Side-chain substitutions in a minibinder against a Megasphaera conserved domain protein

The target is a conserved domain protein from Megasphaera, possibly a single domain of it, with this sequence: MERMTVGFETYDEQGNKIVSLDKRVATLIGKHKTDAVKGVFFNMQIKEGQTWAFFVRLGESMPSELPSLEIHDSYISWEFNINGILEEDLKKVATWGEIVYGRY

The starting design is an 84-residue minibinder with this sequence: KKLILLIELIFKGKTLRFKIEDDDEDSIEEIEEQIEEFAEEFDEDDEPAELLISILKAVLNEAKKKGVKSAAKLFEQIIAALSQ

A model of the two together, with the target as the first chain:
């Protein structure tokens, strides 16, 4: 980079860079705990094409599946793959993690 | 019981999925390569490395909160490499 770029940066409680006047920094909006095999959560700041997200959980034993995530204007949806999971265990799957999301 | 961190990242319409196990050195090396390849899919003129670094710092913080030390080390290494 041949030119110096001036930006404004802030950090969240976890020490992550979250706000920048520089176009190259992503911001954190929030977290959502998954509470069902599939679902949606709404936030007016979510914009398709300008939103990043990651799902994170601790795994101890199976099933350890990652959900499918879809980002839409004003919401994110998730769906876990329940193939091979007994019906009596389905609620345990649904509470396994968090979706962390933001904008760029 | 073995601690496993499962991550699915969506950034600029692309998806990166991986899991991190504390004692799996081969898995860690593969994840580094996947993240580097993922970063290469973006136009250098958009400077996507800075955006990705910001997101990876959020991932690092989650790894620390969940106590997955090898994952925290991995993301520290990747962030350092991308910051060059």
């Amino acid at each position: 980079m041949e030119r110096m770029t001036v930006g404004f940066e802030t950090y969240d409680e976890q020490g992550n860079k979250i706000v920048s006047l520089d176009k190259r920094v992503a911001t954190l909006i929030g977290k959502h705990k998954t509470d069902a095999v599939k679902g949606v959560f709404f936030n007016m700041q979510i914009k398709e094409g300008q939103t990043w997200a990651f799902f994170v959980r601790l795994g101890e034993s199976m099933p350890s599946e990652l959900p499918s995530l879809e980002i839409h204007d004003s919401y994110i949806s998730w769906e876990f793959n329940i193939n091979g999971i007994l019906e009596e265990d389905l609620k345990k799957v649904a509470t396994w993690g968090e979706i962390v999301y933001g904008r760029y | 019981k073995k601690l496993i961190l499962l991550i699915e990242l969506i950034f600029k319409g692309k998806t990166l999925r991986f899991k991190i196990e504390d004692d799996d050195e081969d898995s860690i090396e593969e994840i580094e390569e996947q993240i580097e390849e993922f970063a290469e899919e973006f136009d250098e003129d958009d400077e996507p490395a800075e955006l990705l670094i910001s997101i990876l710092k959020a991932v690092l913080n989650e790894a620390k909160k969940k106590g997955v030390k090898s994952a925290a080390k991995l993301f520290e290494q990747i962030i350092a490499a991308l910051s060059q």

All structures and binding outcomes here are computed predictions, with no affinity measurements behind them.

The first round combines Leu6Pro with Phe18Met, and the calculation strongly disfavors the pair. In the starting design, Leu6 lies in the binder's first strand, where its backbone hydrogen-bonds to that of target Arg57 and its side chain rests against target Arg57 and Leu66. Phe18, in the second strand, has no consistent contact with the target. The variant cannot be placed reliably on the target. Proline lacks an amide hydrogen and fits poorly in a paired strand, making it the likelier cause, although the two substitutions are not tested apart. The starting design remains the current lead.

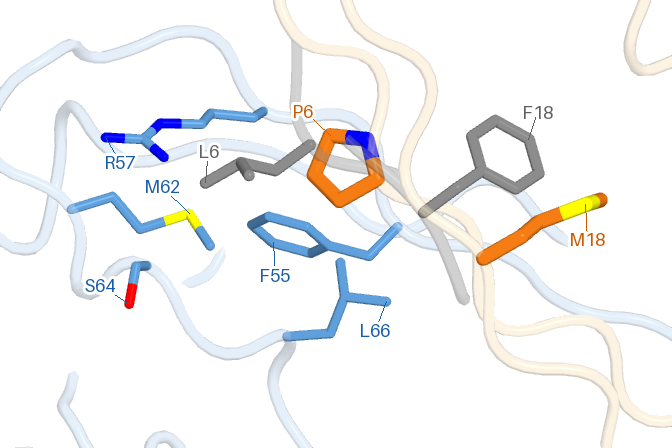
Leu6Pro and Phe18Met near target Arg57, Met62 and Leu66, with old side chains in gray, new ones in orange and target residues in blue. In every panel, a dashed line is a polar contact in that particular model; the text counts only contacts that most of the models share.

Next come Leu3Phe and Glu8Asn, which together are disfavored. Phenylalanine at loop position 3 touches target Leu58, as leucine does. In the first strand, Asn8 keeps the backbone hydrogen bond to target Phe55 and the contact with target Leu66, and adds a hydrogen bond to the backbone of target Pro67, but it loses target Leu69. The shorter side chain may give up useful packing, though Phe3 could also contribute. Neither is kept.

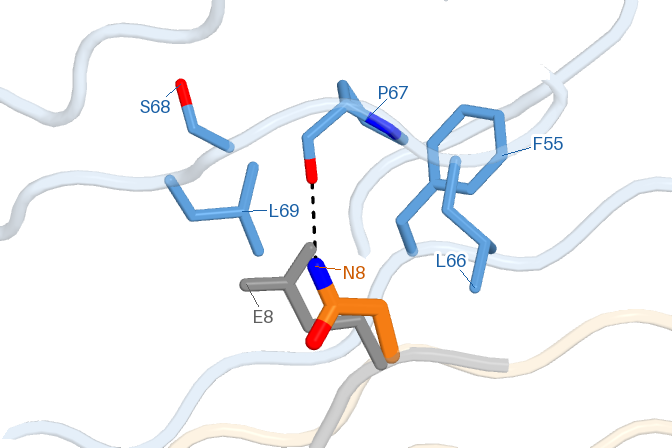
Glu8Asn beside target Phe55, Leu66, Pro67 and Leu69.

Round three pairs Phe11Val with Lys66Tyr, and the calculation disfavors the result. Val11, in the first strand, still meets target Tyr104, but with a smaller side chain. In the binder's second helix, Lys66 lies against target Val56, Arg57 and Leu58 and forms a salt bridge with target Glu98. Tyrosine replaces that charge pair with a hydrogen bond and packing, and loses Arg57. The binder also shifts: its Ala58 reaches target Trp52, while its Glu62 leaves target Phe54 for Leu28. Either substitution could be responsible, and both are dropped.

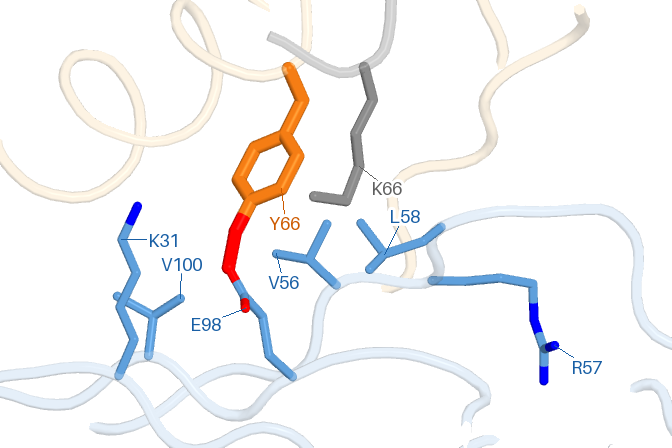
Lys66Tyr among target Val56, Arg57, Leu58 and Glu98.

Leu9Arg with Arg17Tyr is strongly disfavored. In the current lead, Leu9 of the first strand sits against target Phe54, and Arg17 of the second strand against target Leu66. No dependable complex emerges for the variant. A charged arginine would plausibly be costly in the hydrophobic place that leucine fills, but the effect of Tyr17 cannot be separated from it.

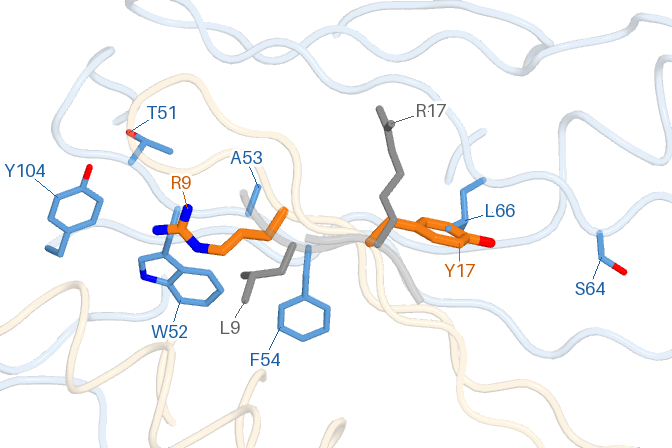
Leu9Arg and Arg17Tyr, with the variant laid onto the earlier design's pose, near target Trp52, Phe54 and Leu66.

The following round makes Leu9Ile alone, which the calculation disfavors. The binder loses this position's contact with target Phe54, and isoleucine only grazes target Ala53. The two side chains are equal in size and similarly hydrophobic, but isoleucine branches closer to the backbone. Shape therefore seems to matter here as well as hydrophobicity, and Leu9 stays.

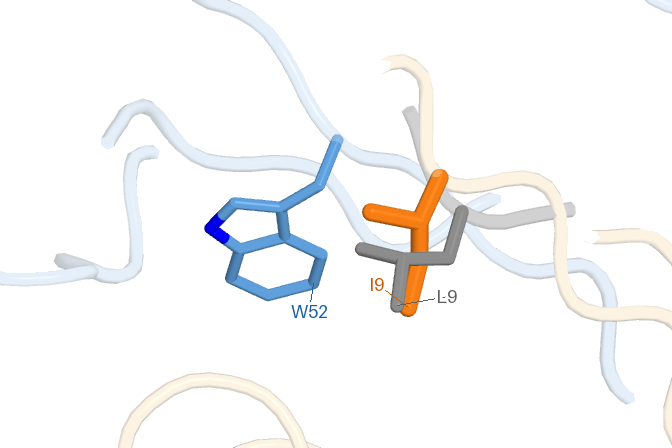
Leu9Ile near target Trp52, with the old binder laid onto the new pose.

Lys12Glu, another substitution in the first strand, is strongly disfavored by the calculation. Binder Lys12 lies along Tyr104, the target's last residue, and hydrogen-bonds to it through its backbone. With glutamate, the binding mode becomes uncertain. The shorter, negatively charged side chain may cover the ring less well or be repelled by the target's terminal carboxylate, but there is no reliable structure to confirm either idea.

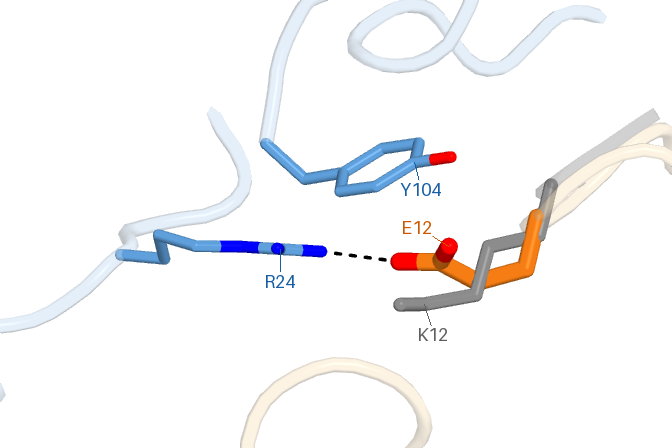
Lys12Glu beside target Arg24 and Tyr104.

With Asp46Glu, the calculation is essentially indifferent. Asp46, in the binder's second helix, only brushes target Arg24, and the longer glutamate makes no lasting contact with the target. Keeping the same charge at such a peripheral position apparently changes little, and the current lead is retained.

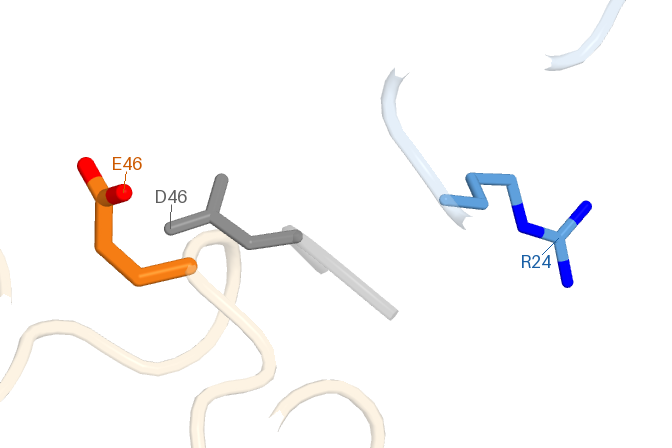
Asp46Glu near target Arg24.

Round eight tests Ile7Met, and it is disfavored. Ile7, in the binder's first strand, is in light contact with target Phe54, Phe55, Val56 and Leu66. Methionine settles more firmly against Phe54, but the binder shifts on the target. Isoleucine's branched side chain suits a strand, and a flexible replacement may hold this segment less well. A closer contact at one residue need not improve the whole complex.

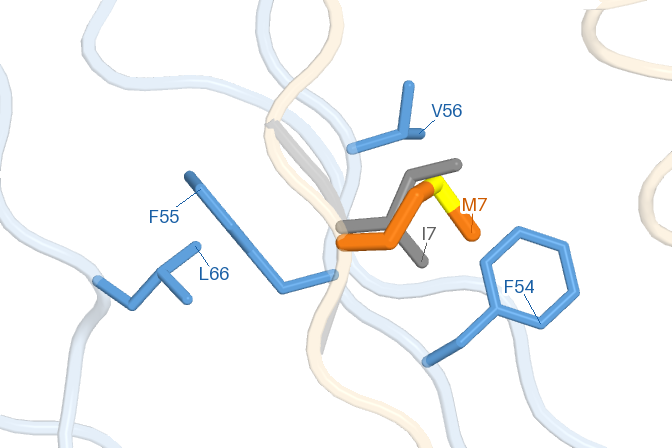
Ile7Met beside target Phe54, Phe55, Val56 and Leu66.

The calculation strongly disfavors the next substitution, Ile4Leu. Binder Ile4 begins the strand pairing with a backbone hydrogen bond to target Gly59, and the leucine variant yields no trustworthy placement. Leucine has a lower preference for strands, but it could make the same backbone bond, so the contacts do not explain the size of the effect.

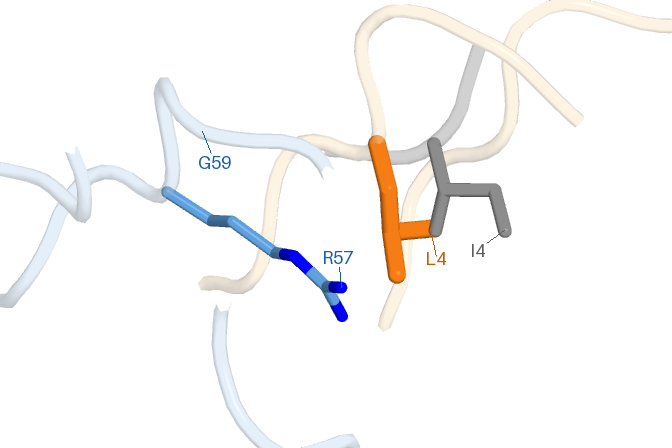
Ile4Leu near target Arg57 and Gly59.

Phe11Trp is disfavored in round ten. The larger ring keeps the binder's contact with target Tyr104 and extends to target Trp52. At the same time, binder Lys12 comes close to target Arg24, bringing positive charges together, and this repulsion may offset the added packing. Neither the smaller valine, tried with a second substitution, nor the larger tryptophan displaces Phe11.

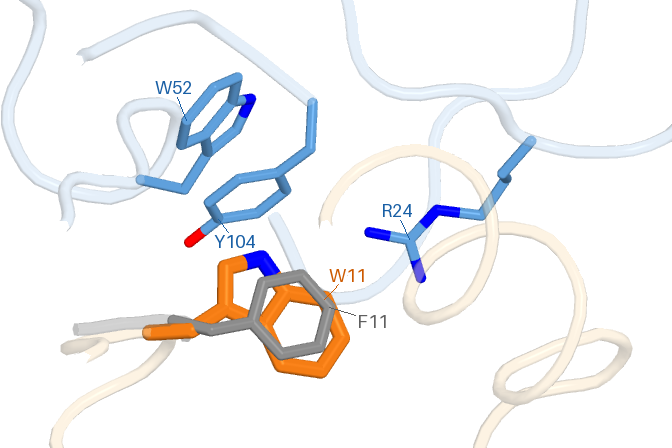
Phe11Trp among target Arg24, Trp52 and Tyr104.

Two loop substitutions follow, Leu3Lys and Gly13Val, and the combination is strongly disfavored. Binder Leu3 covers target Leu58, while binder Gly13 has no regular partner on the target. The variant's position on the target is left unresolved. Lysine puts a charge at a hydrophobic contact, and valine may strain a turn between the binder's strands that relies on glycine's flexibility. Either or both could account for the result.

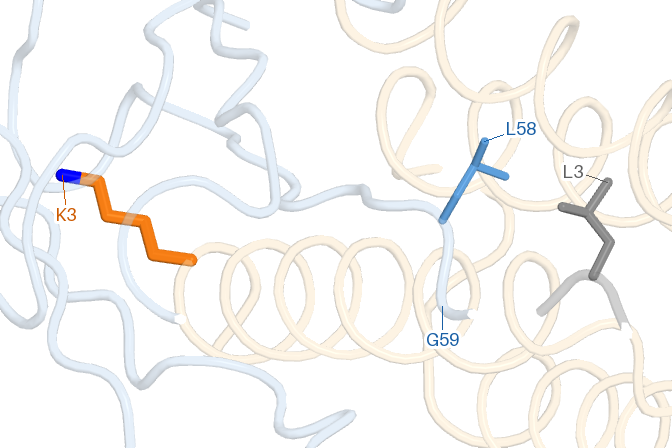
Leu3Lys near target Leu58 and Gly59, with the variant laid onto the earlier design's pose.

For Leu5Glu, the calculation is strongly unfavorable. Leu5, in the binder's first strand, nestles against target Val56, and with glutamate no convincing complex is predicted. The likely reason is that a carboxylate pressed against a nonpolar surface gives up its water without finding a polar partner.

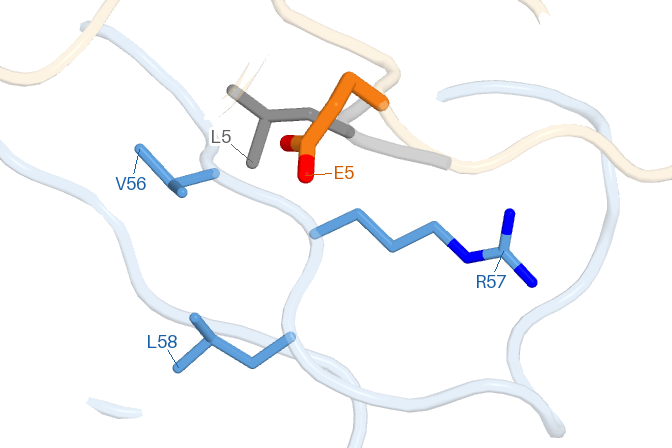
Leu5Glu beside target Val56, Arg57 and Leu58.

Round thirteen introduces Glu62Ile in the binder's second helix, and the calculation disfavors it. Glu62 forms a salt bridge with target Lys31 and lies against target Phe54 and Val56, although it is also near the like-charged target Glu98. Isoleucine removes that repulsion, keeps the packing and adds target Val100, but cannot pair with Lys31. The salt bridge appears to be worth more than these gains.

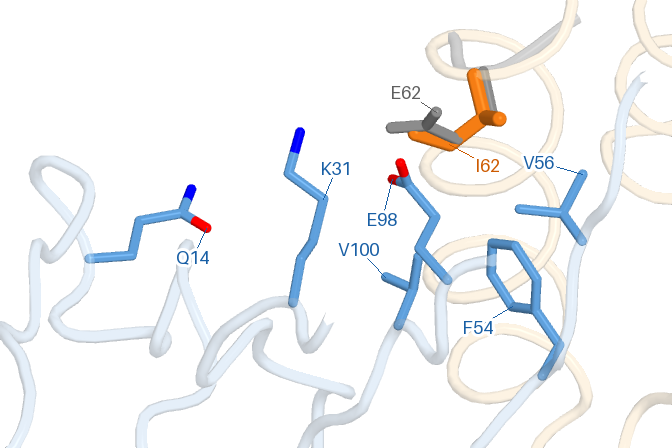
Glu62Ile among target Lys31, Phe54, Val56, Glu98 and Val100.

Ile4Leu returns with Glu8Gln, and the pair is disfavored. Binder Leu4 now touches target Ser64 and lacks the backbone bond to target Gly59. Binder Gln8 loses the backbone bond to target Phe55 and barely reaches target Ala53 and Leu69. Together these changes suggest a loosened strand pairing. Why this variant fares less poorly than Ile4Leu alone is not evident from the contacts. The starting design is still the current lead.

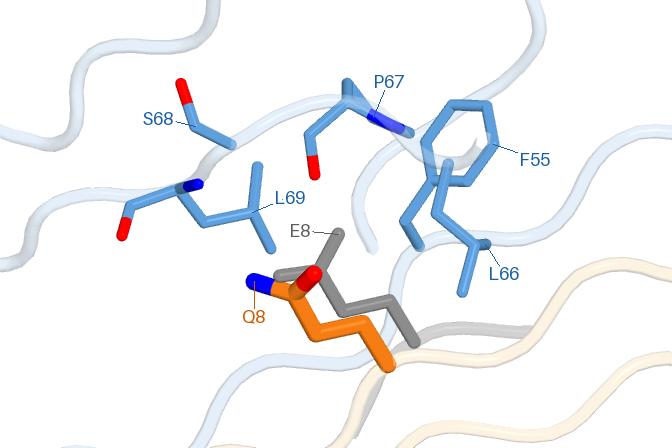
Glu8Gln near target Phe55, Leu66 and Leu69.

Leu6Asp, in round fifteen, is favored by the calculation. Binder Asp6 preserves the backbone hydrogen bond to target Arg57 and the packing against target Arg57 and Leu66. It adds a contact with target Met62 and a salt bridge to Arg57. Nearby, binder Leu5 and Val68 both gain contact with target Leu58. Unlike proline, aspartate leaves the backbone free to pair, and its charge complements the neighboring arginine, which probably explains the predicted gain. This variant becomes the current lead.

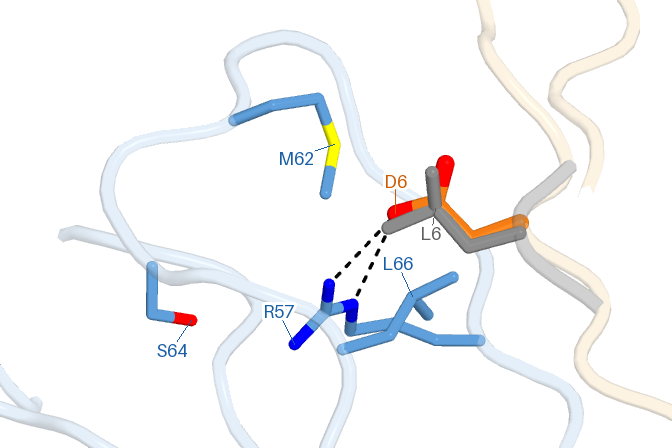
Leu6Asp beside target Arg57, Met62 and Leu66.

On that background come Lys1His and Leu52Phe, and the calculation favors the pair. At the binder's amino terminus, lysine only skims target Glu60, whereas histidine lies against it and forms a hydrogen bond. Position 52, in the binder's second helix, has no steady contact with the target as either residue. Elsewhere, binder Glu47 stops packing against target Arg24. His1 offers the visible explanation, but Phe52 could act through the binder's own fold, so neither can take the credit alone. Both are carried forward.

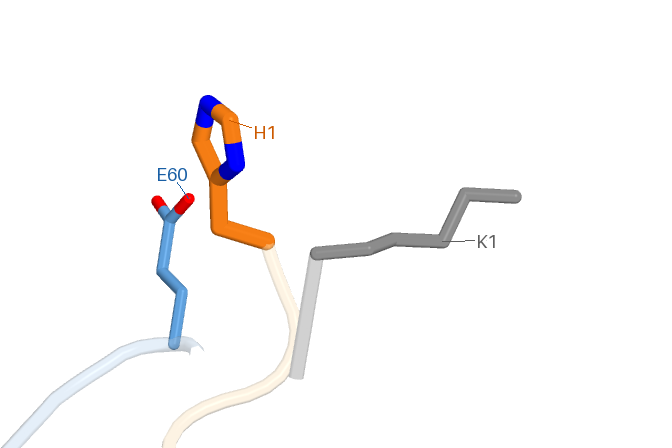
Lys1His beside target Glu60.

The best design overall carries Lys1His, Leu6Asp and Leu52Phe. The calculation strongly favors it over the starting design and models its interface with confidence. Its sequence is: HKLILDIELIFKGKTLRFKIEDDDEDSIEEIEEQIEEFAEEFDEDDEPAELFISILKAVLNEAKKKGVKSAAKLFEQIIAALSQ

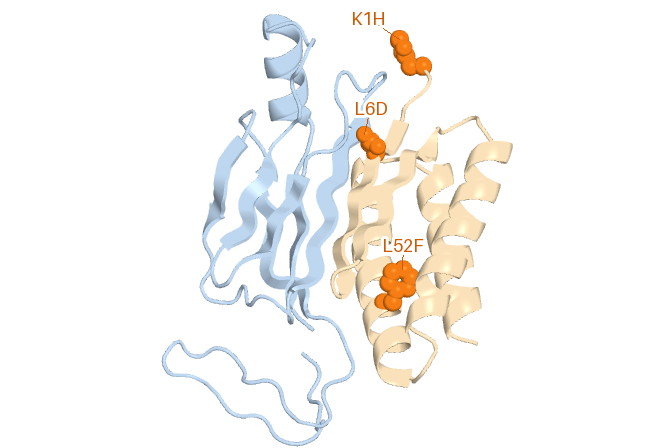
The whole final complex, with the target in pale blue, the binder in pale orange and the side chains that differ from the start as orange spheres.

For this target, the predictions favor a binder strand whose positions 4, 6, 8 and 10 pair through the backbone with target Gly59, Arg57, Phe55 and Ala53. Along that strand, they favor isoleucine at 4 and 7, leucine at 5 against target Val56 and Leu58, leucine at 9 against target Phe54, and Phe11 and Lys12 beside target Tyr104. Binder Glu8 and Ile10 cover target Leu66, Leu69 and Ile71 between them. The second helix supplies more nonpolar surface, with binder Leu51 and Ile55 around target Ala26, and binder Ala58 and Val59 on target Phe54, although those positions were not varied.

Polar side chains are favored where the target offers a partner: binder Asp6 with target Arg57, binder Glu62 with target Lys31, and possibly binder His1 with target Glu60. The predictions argue against an acid at position 5 or 12 and, less certainly, against proline in the pairing strand or a positive charge at position 3 or 9. They also discourage reshaping the strand's well-fitted hydrophobic side chains, or trading the salt bridge at position 62 for extra packing.